Mutational analysis of a minibinder against a bacterial ribonuclease P protein

The target was the ribonuclease P protein component of an Omnitrophica bacterium.

Target sequence: MQFKKGRAVSIRSRKEIEKIIQESKKYRTNNFLVSVRRNNSEEMRYAIVIPKKKIKKAVPRSRLRRLLREALFTRSLKLKGNDILCLVIRPLDVKGLDFQDVYRELNVVLDKIGNSN

Starting minibinder: DEDDDEMDELMKLIDEASEEMEKNGGNGIFSSEFSPIWTKIWRRIIQLAYGGDDDDDGLFDIDFFDD

In silico complex, binder last:
């Protein structure tokens, strides 16, 4: 990755995120809310947000975040030009999940975004 | 603690919005071009995330990347 500043764990810009939140289309799957806004650049940008009250243990949260990130990056070429905010909205038992489980659920939304290019 | 109360309220908002979606959209995917409740939920998340403690990763696990 380019430059990993100390801002990697914080939202890059409050103003930018507020704009995405206000202008995005919201999609729901069983376990995720995915908010999508066209940004008209050549890049996919994203955020993955896991409330600690939904997944309390740190190791499972980190694993789920990684699975979600990998799912988004698998589709990143088709997602170019979109800002994507992914929120975990239900408790999940991460021990029983693998990449295919997460990818399949997310991909229902991501197919709709990619097809609308 | 104060963060627990705000977090509990946020979790209730998320649950409430999710239940409405189940009633109106059923299982799977739905789309809404405009959703005031989810916009409000996202705003609360951002407010709480900026107020969180760095050592504790705050109240959320957030990964932000420009690609």
């Amino acid at each position: 990755m380019q430059f990993k500043k100390g801002r990697a764990v914080s939202i890059r810009s409050r103003k930018e995120i507020e704009k995405i939140i206000q202008e995005s289309k919201k999609y729901r799957t069983n376990n995720f809310l995915v908010s999508v806004r066209r940004n008209n650049s050549e890049e996919m940008r994203y955020a993955i947000v896991i409330p600690k009250k939904k997944i309390k243990k740190a190791v499972p949260r980190s694993r789920l975040r990684r699975l979600l990130r990998e799912a988004l990056f698998t589709r990143s070429l088709k997602l170019k030009g979109n800002d994507i905010l992914c929120l975990v909205i239900r408790p999940l038992d991460v021990k029983g999940l693998d990449f295919q489980d997460v990818y399949r659920e997310l991909n229902v939304v991501l197919d709709k975004i990619g097809n609308s290019n | 603690d104060e963060d627990d109360d705000e977090m509990d309220e946020l979790m209730k908002l998320i649950d409430e919005a999710s239940e409405e979606m189940e009633k109106n959209g059923g299982n799977g995917i739905f789309s809404s071009e405009f959703s005031p409740i989810w916009t409000k939920i996202w705003r609360r998340i951002i407010q709480l995330a900026y107020g969180g403690d760095d050592d504790d990763d705050g109240l959320f696990d957030i990964d932000f990347f420009d690609d």

All structures and outcomes here are computational, with prediction rather than an assay deciding how each mutant fared.

The I41→K/L59→A mutant showed greatly reduced predicted binding relative to the starting design, which remained the running best. Binder I41, in the second helix, had only grazed target L87, while L59, in a loop, had formed a backbone hydrogen bond with target K52. The mutant could not be placed reliably on the target. Alanine can make the same backbone bond, so the cost may have come from losing the leucine side chain or from putting a positive charge beside a hydrophobic patch, but the mutations were not separated.

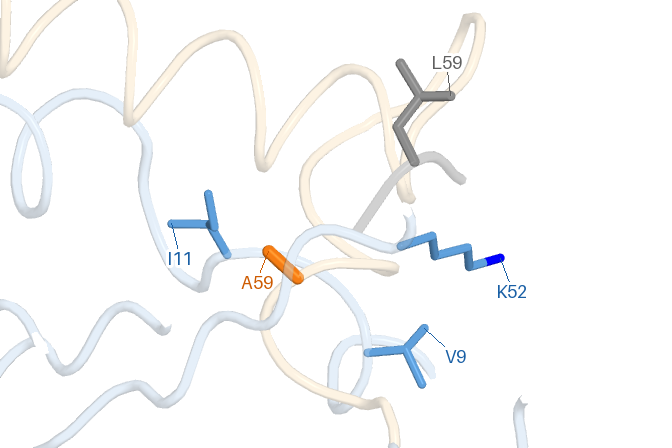
L59→A, laid onto the earlier design's pose, with the old side chain in gray, the new one in orange and target V9, I11 and K52 in blue. The close-ups each come from a single predicted structure, whose polar contacts are dashed; the text goes by what most predictions agree on, which may be fewer bonds.

With S31→I/F60→H, binding was expected to decrease relative to the running best. Binder loop residue S31 had rested against target K25 and Y27, and F60, in the binder's strand, against target V49 and P51. No trustworthy pose emerged for the mutant. The more polar histidine may be a poor partner for valine and proline, although the bulkier, branched isoleucine at position 31 could also have been responsible.

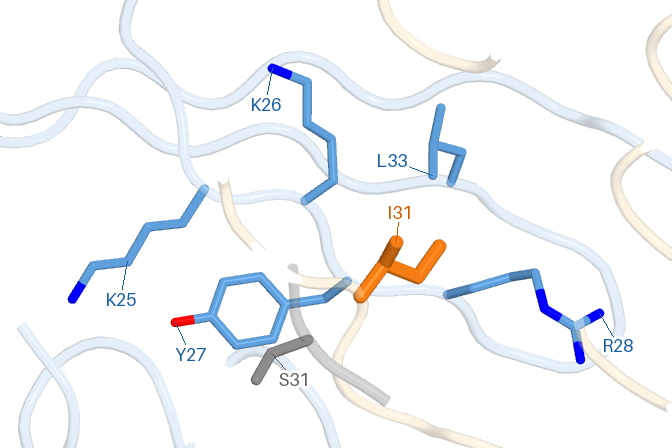
S31→I beside target K25, K26, Y27, R28 and L33.

D63→E was predicted to bind more strongly than the running best. In the binder's strand, D63 had paired its backbone with target I48, lain against R65 and formed a salt bridge with R69. Glutamate preserved these interactions, added a salt bridge to target R65, packed against target Y46 and R69, and hydrogen-bonded to Y46. Its extra methylene group probably let the same negative charge reach both arginines and the tyrosine. Elsewhere, binder R43 gained a hydrogen bond to target Q22, and binder D66 one to the backbone of target I11. This mutant became the running best.

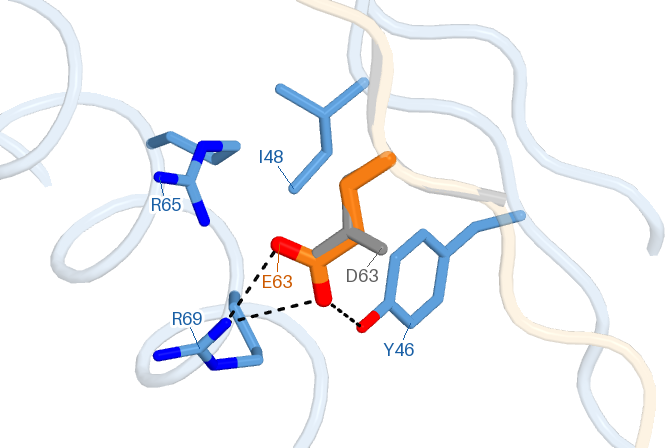
D63→E among target Y46, I48, R65 and R69.

Modeling suggested that, upon S18→Q/G58→P, the binder lost a great deal of affinity. S18, in the binder's first helix, had made a hydrogen bond involving the backbone with target R28; glutamine instead lay against target I89, and the salt bridge from binder E22 to R28 disappeared. Proline kept the backbone hydrogen bond that binder G58 had made to target K52, but neighboring D57 lost its own bond to that lysine. Proline restricts the backbone far more than glycine does, so the loop may have been strained as well as the helix disturbed. Neither mutation was kept.

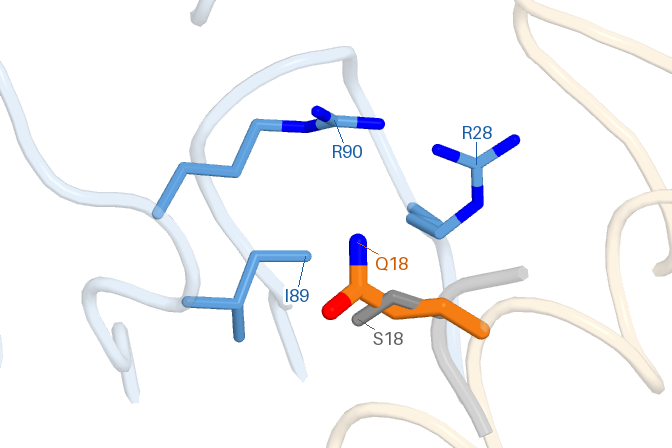
S18→Q with target R28, I89 and R90.

Benchmarked against the running best, M7→D/D67→Q ranked far lower for predicted binding. M7, in the binder's first helix, had packed against target P51 and K53, whereas aspartate made no lasting contact. At the binder's C terminus, D67 had no consistent partner, and glutamine merely brushed target E43 and M44. Hydrogen bonds from binder R43 to target Q22 and from binder Y50 to the backbone of target R12 were also lost. The missing methionine packing was the likelier cause, though this pair could not establish it.

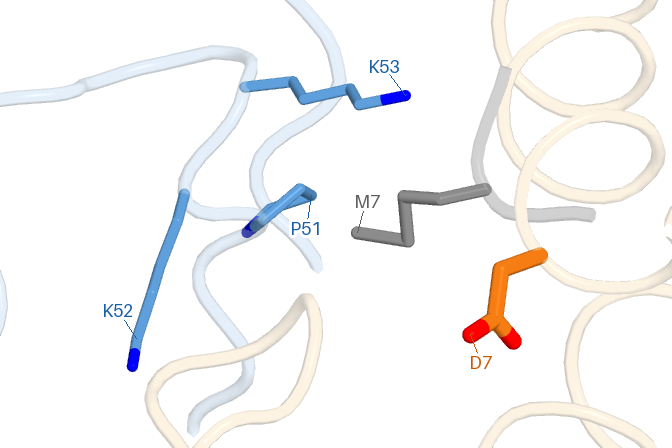
M7→D next to target P51, K52 and K53.

For S31→D, the prediction was a probable wash. Binder S31 had touched target K25 and Y27; aspartate stayed against K25 and formed a salt bridge with it, but left Y27, and binder I29 lost contact with target T29. The new charge pair may simply have offset the lost packing, as salt bridges at a protein surface often contribute little. The running best was unchanged.

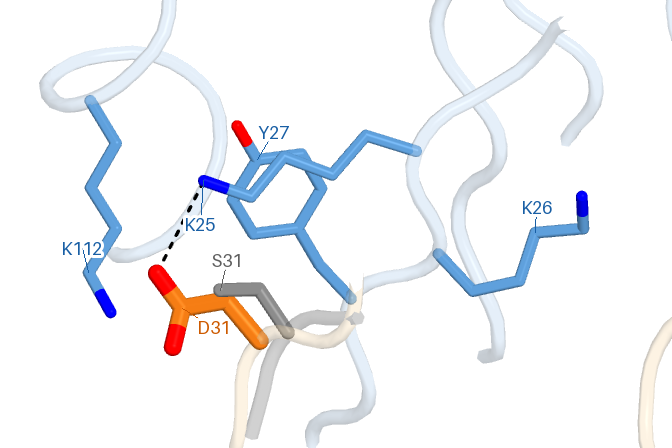
S31→D near target K25, K26, Y27 and K112.

The S31→A/I45→Y mutant showed sharply reduced binding in the prediction. Binder S31 had lain by target K25 and Y27, and I45, in the second helix, had packed against target L87. The mutant had no dependable pose from which to read new contacts. Since position 31 had tolerated aspartate, suspicion fell more on the tyrosine, whose large ring may not fit where isoleucine met the target's strand. Alanine was not tested alone, however.

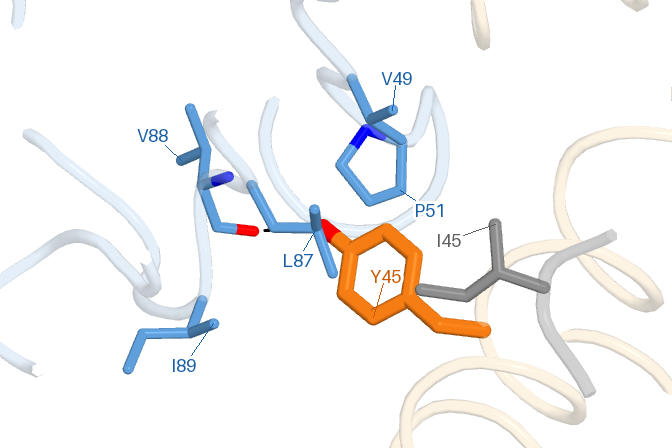
I45→Y facing target V49, P51, L87, V88 and I89.

Once I62→V was introduced, binding was expected to fall far below that of the running best. Both side chains packed from the binder's strand against target V49, so the local contact did not explain the size of the loss. Farther along, binder F64 lost its packing against target I11 and I17, and binder R43 its hydrogen bond to target Q22. Valine is only one methylene group smaller than isoleucine, but that group may have helped to seat the strand and its neighbors.

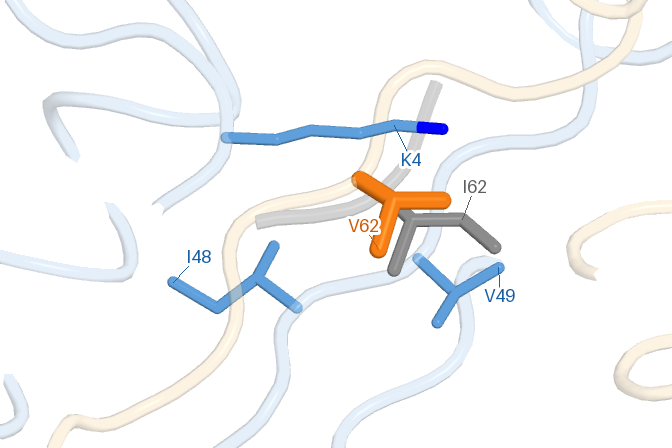
I62→V with target K4, I48 and V49.

S18→Q alone was computed to be weaker than the running best. The binder again gave up the hydrogen bond between position 18 and target R28, together with the salt bridge from E22 to that arginine, and the glutamine lay against target I89 and R90. A small side chain here probably lets the helix sit properly beside R28. The decline was milder than with S18→Q/G58→P, suggesting that the proline had added a cost of its own.

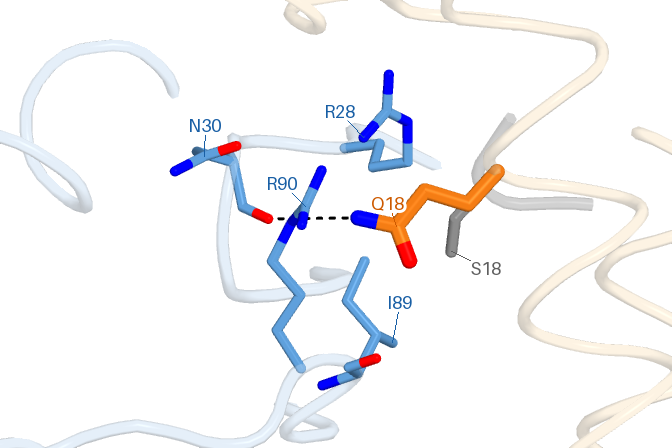
S18→Q amid target R28, N30, I89 and R90.

Modeling suggested that D4→M/F64→Y cost the binder much of its affinity. Near the start of the first helix, binder D4 and its methionine replacement both made only glancing contact with target K53. In the binder's strand, tyrosine occupied the same site as F64, among target I11, R12, I17 and A47. The visible losses lay elsewhere: the salt bridge from binder D15 to target K54, the backbone pairing of binder F30 with target R28, and the bond from binder R43 to target Q22. A hydroxyl group in a largely nonpolar site, or one less acid near the target's lysines, could have been the cause.

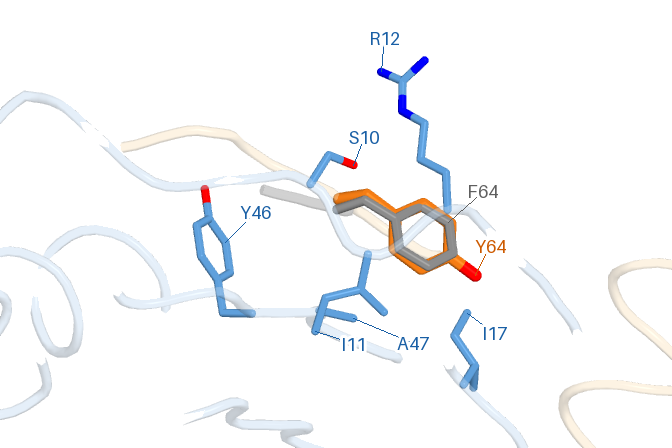
F64→Y surrounded by target S10, I11, R12, I17, Y46 and A47.

Set against the running best, F30→H ranked far lower for predicted binding. F30, in the loop between the binder's helices, had formed a backbone hydrogen bond with target R28, and the mutant could not be positioned with any certainty. Histidine has the same backbone groups, so that contact did not account for the result. The loop may depend on a nonpolar side chain here to hold its shape.

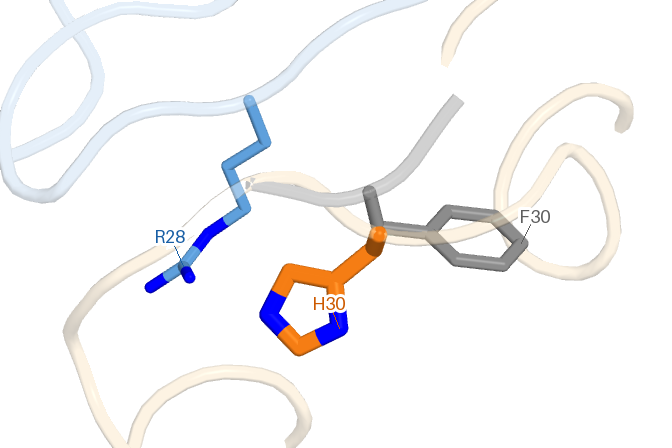
F30→H beside target R28.

F30→V/F65→S was a probable improvement in modeled binding. Binder V30 paired its backbone with target K26 rather than R28 and packed against K26 and Y27. The loop appeared to have shifted, with binder N27 now touching target R28 and T29 and hydrogen-bonding to N30, while binder I29 left target T29 and V108. Just beyond the binder's strand, F65 had packed against target M44, Y46 and F73. Serine lay against R45 and Y46, kept the backbone pairing with Y46 and added a side-chain hydrogen bond to that residue's backbone. Either change could have supplied the gain, and both were carried forward with D63→E as the running best.

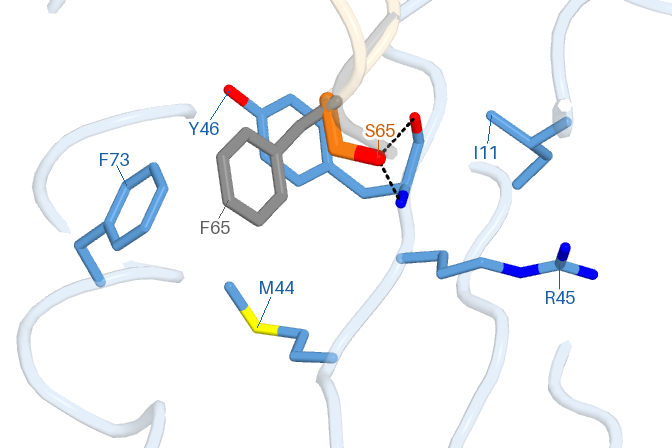
F65→S with target I11, M44, R45, Y46 and F73.

The M7→D/I62→V mutant showed much weaker predicted binding than this new running best. Aspartate at binder position 7 had no stable contact where methionine had covered target P51 and K53. Binder V62 still met target V49, and binder T39 lost a hydrogen bond to target K26. Each mutation removed nonpolar bulk near the same stretch of the target, and the outcome agreed with the earlier loss from I62→V alone.

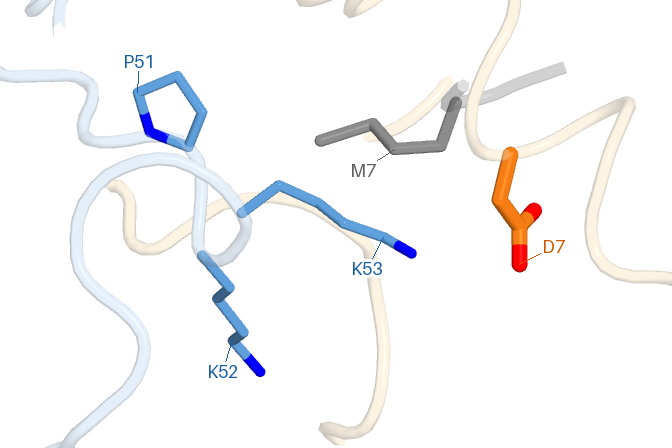
M7→D alongside target P51, K52 and K53.

With M7→D by itself, binding was expected to decrease relative to the running best. The binder's aspartate still touched target K53 but formed no salt bridge with it and no longer reached P51. Methionine's long, nonpolar side chain evidently suited the proline ring and the aliphatic part of the lysine better than a short acid did. The larger loss with M7→D/I62→V implied that the valine had also done harm.

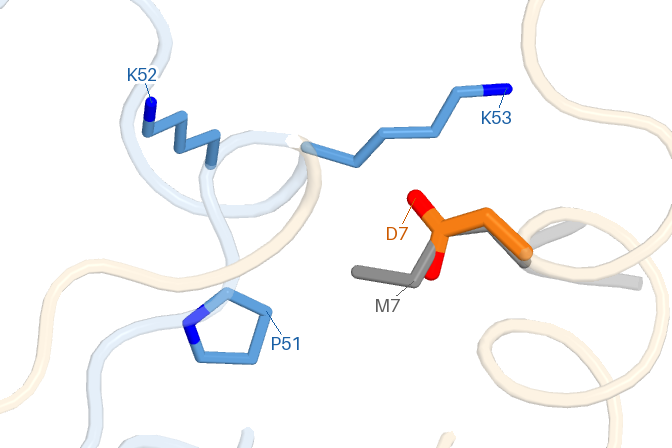
M7→D close to target P51, K52 and K53.

D67→Q and the running best were roughly equivalent in predicted binding. In this background, binder D67 formed a salt bridge with target R12, which glutamine only skimmed. The chain end is probably mobile enough for that bridge to matter little. The result also pointed to M7→D as the main liability in M7→D/D67→Q, although that pair had been tested on an earlier design. The mutation was not retained.

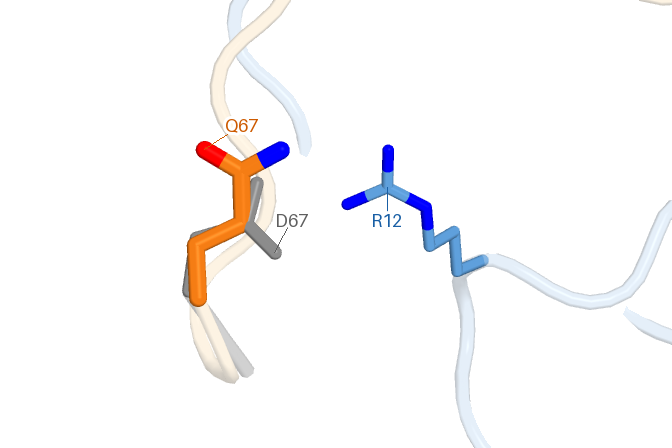
D67→Q near target R12.

Modeling suggested that, upon M21→L, the binder lost substantial affinity. Both side chains packed from the binder's first helix against target R28, but the adjoining loop rearranged. Binder N27 lost its contacts with target R28, T29 and N30, while binder V30 formed a backbone bond with R28 and binder I29 returned to target V108. The branched leucine may have been unable to support the loop arrangement that the flexible methionine allowed. The running best stood.

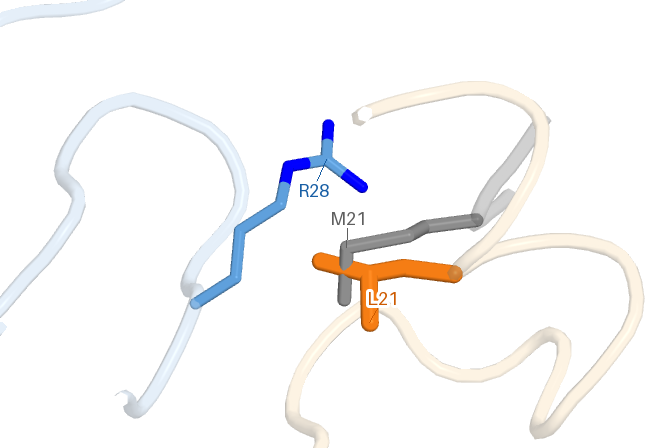
M21→L against target R28.

The best design overall therefore carried F30→V/D63→E/F65→S. It was predicted to bind far better than the starting design, with a confidently modeled interface.

Final minibinder: DEDDDEMDELMKLIDEASEEMEKNGGNGIVSSEFSPIWTKIWRRIIQLAYGGDDDDDGLFDIEFSDD

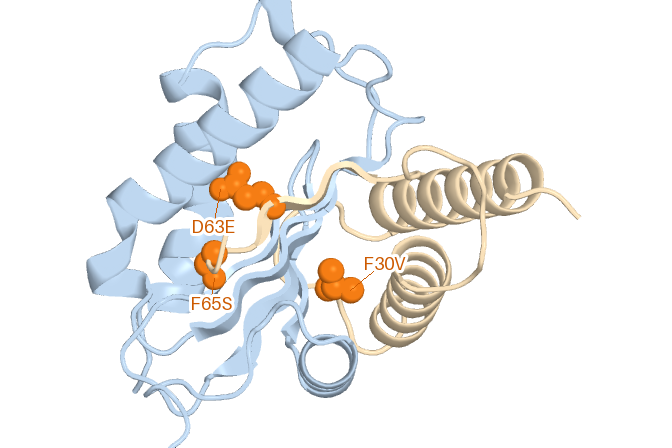
The whole final complex, with the target in pale blue, the binder in pale orange and the side chains that differ from the start as orange spheres.

The predictions favored a binder that pairs its backbone with the target from Y46 to K52, using binder positions 59 to 65. Along this stretch they favored glutamate at 63, long enough to reach target Y46, R65 and R69, and isoleucine rather than valine at 62. Phenylalanines at 60 and 64 covered nonpolar sites around target V49 and I11, although their replacements were tested only in pairs. The binder's second helix laid W38, W42, I45 and I46 on the hydrophobic surface formed by target I21, L33, V49, L87 and I89; of these binder residues, only I45 was mutated.

On the first helix, the predictions favored methionine at 7 against target P51 and K53, and a small serine at 18 and methionine at 21 beside target R28. Valine at 30 and serine at 65 were favored as a pair. Acidic residues complemented the basic target, but charge alone was not enough: adding an acid at 31 or removing one at 67 made little difference. The changes to avoid were aspartate at 7, glutamine at 18, leucine at 21, histidine at 30 and valine at 62, with proline at 58 and tyrosine at 45 disfavored on less direct evidence.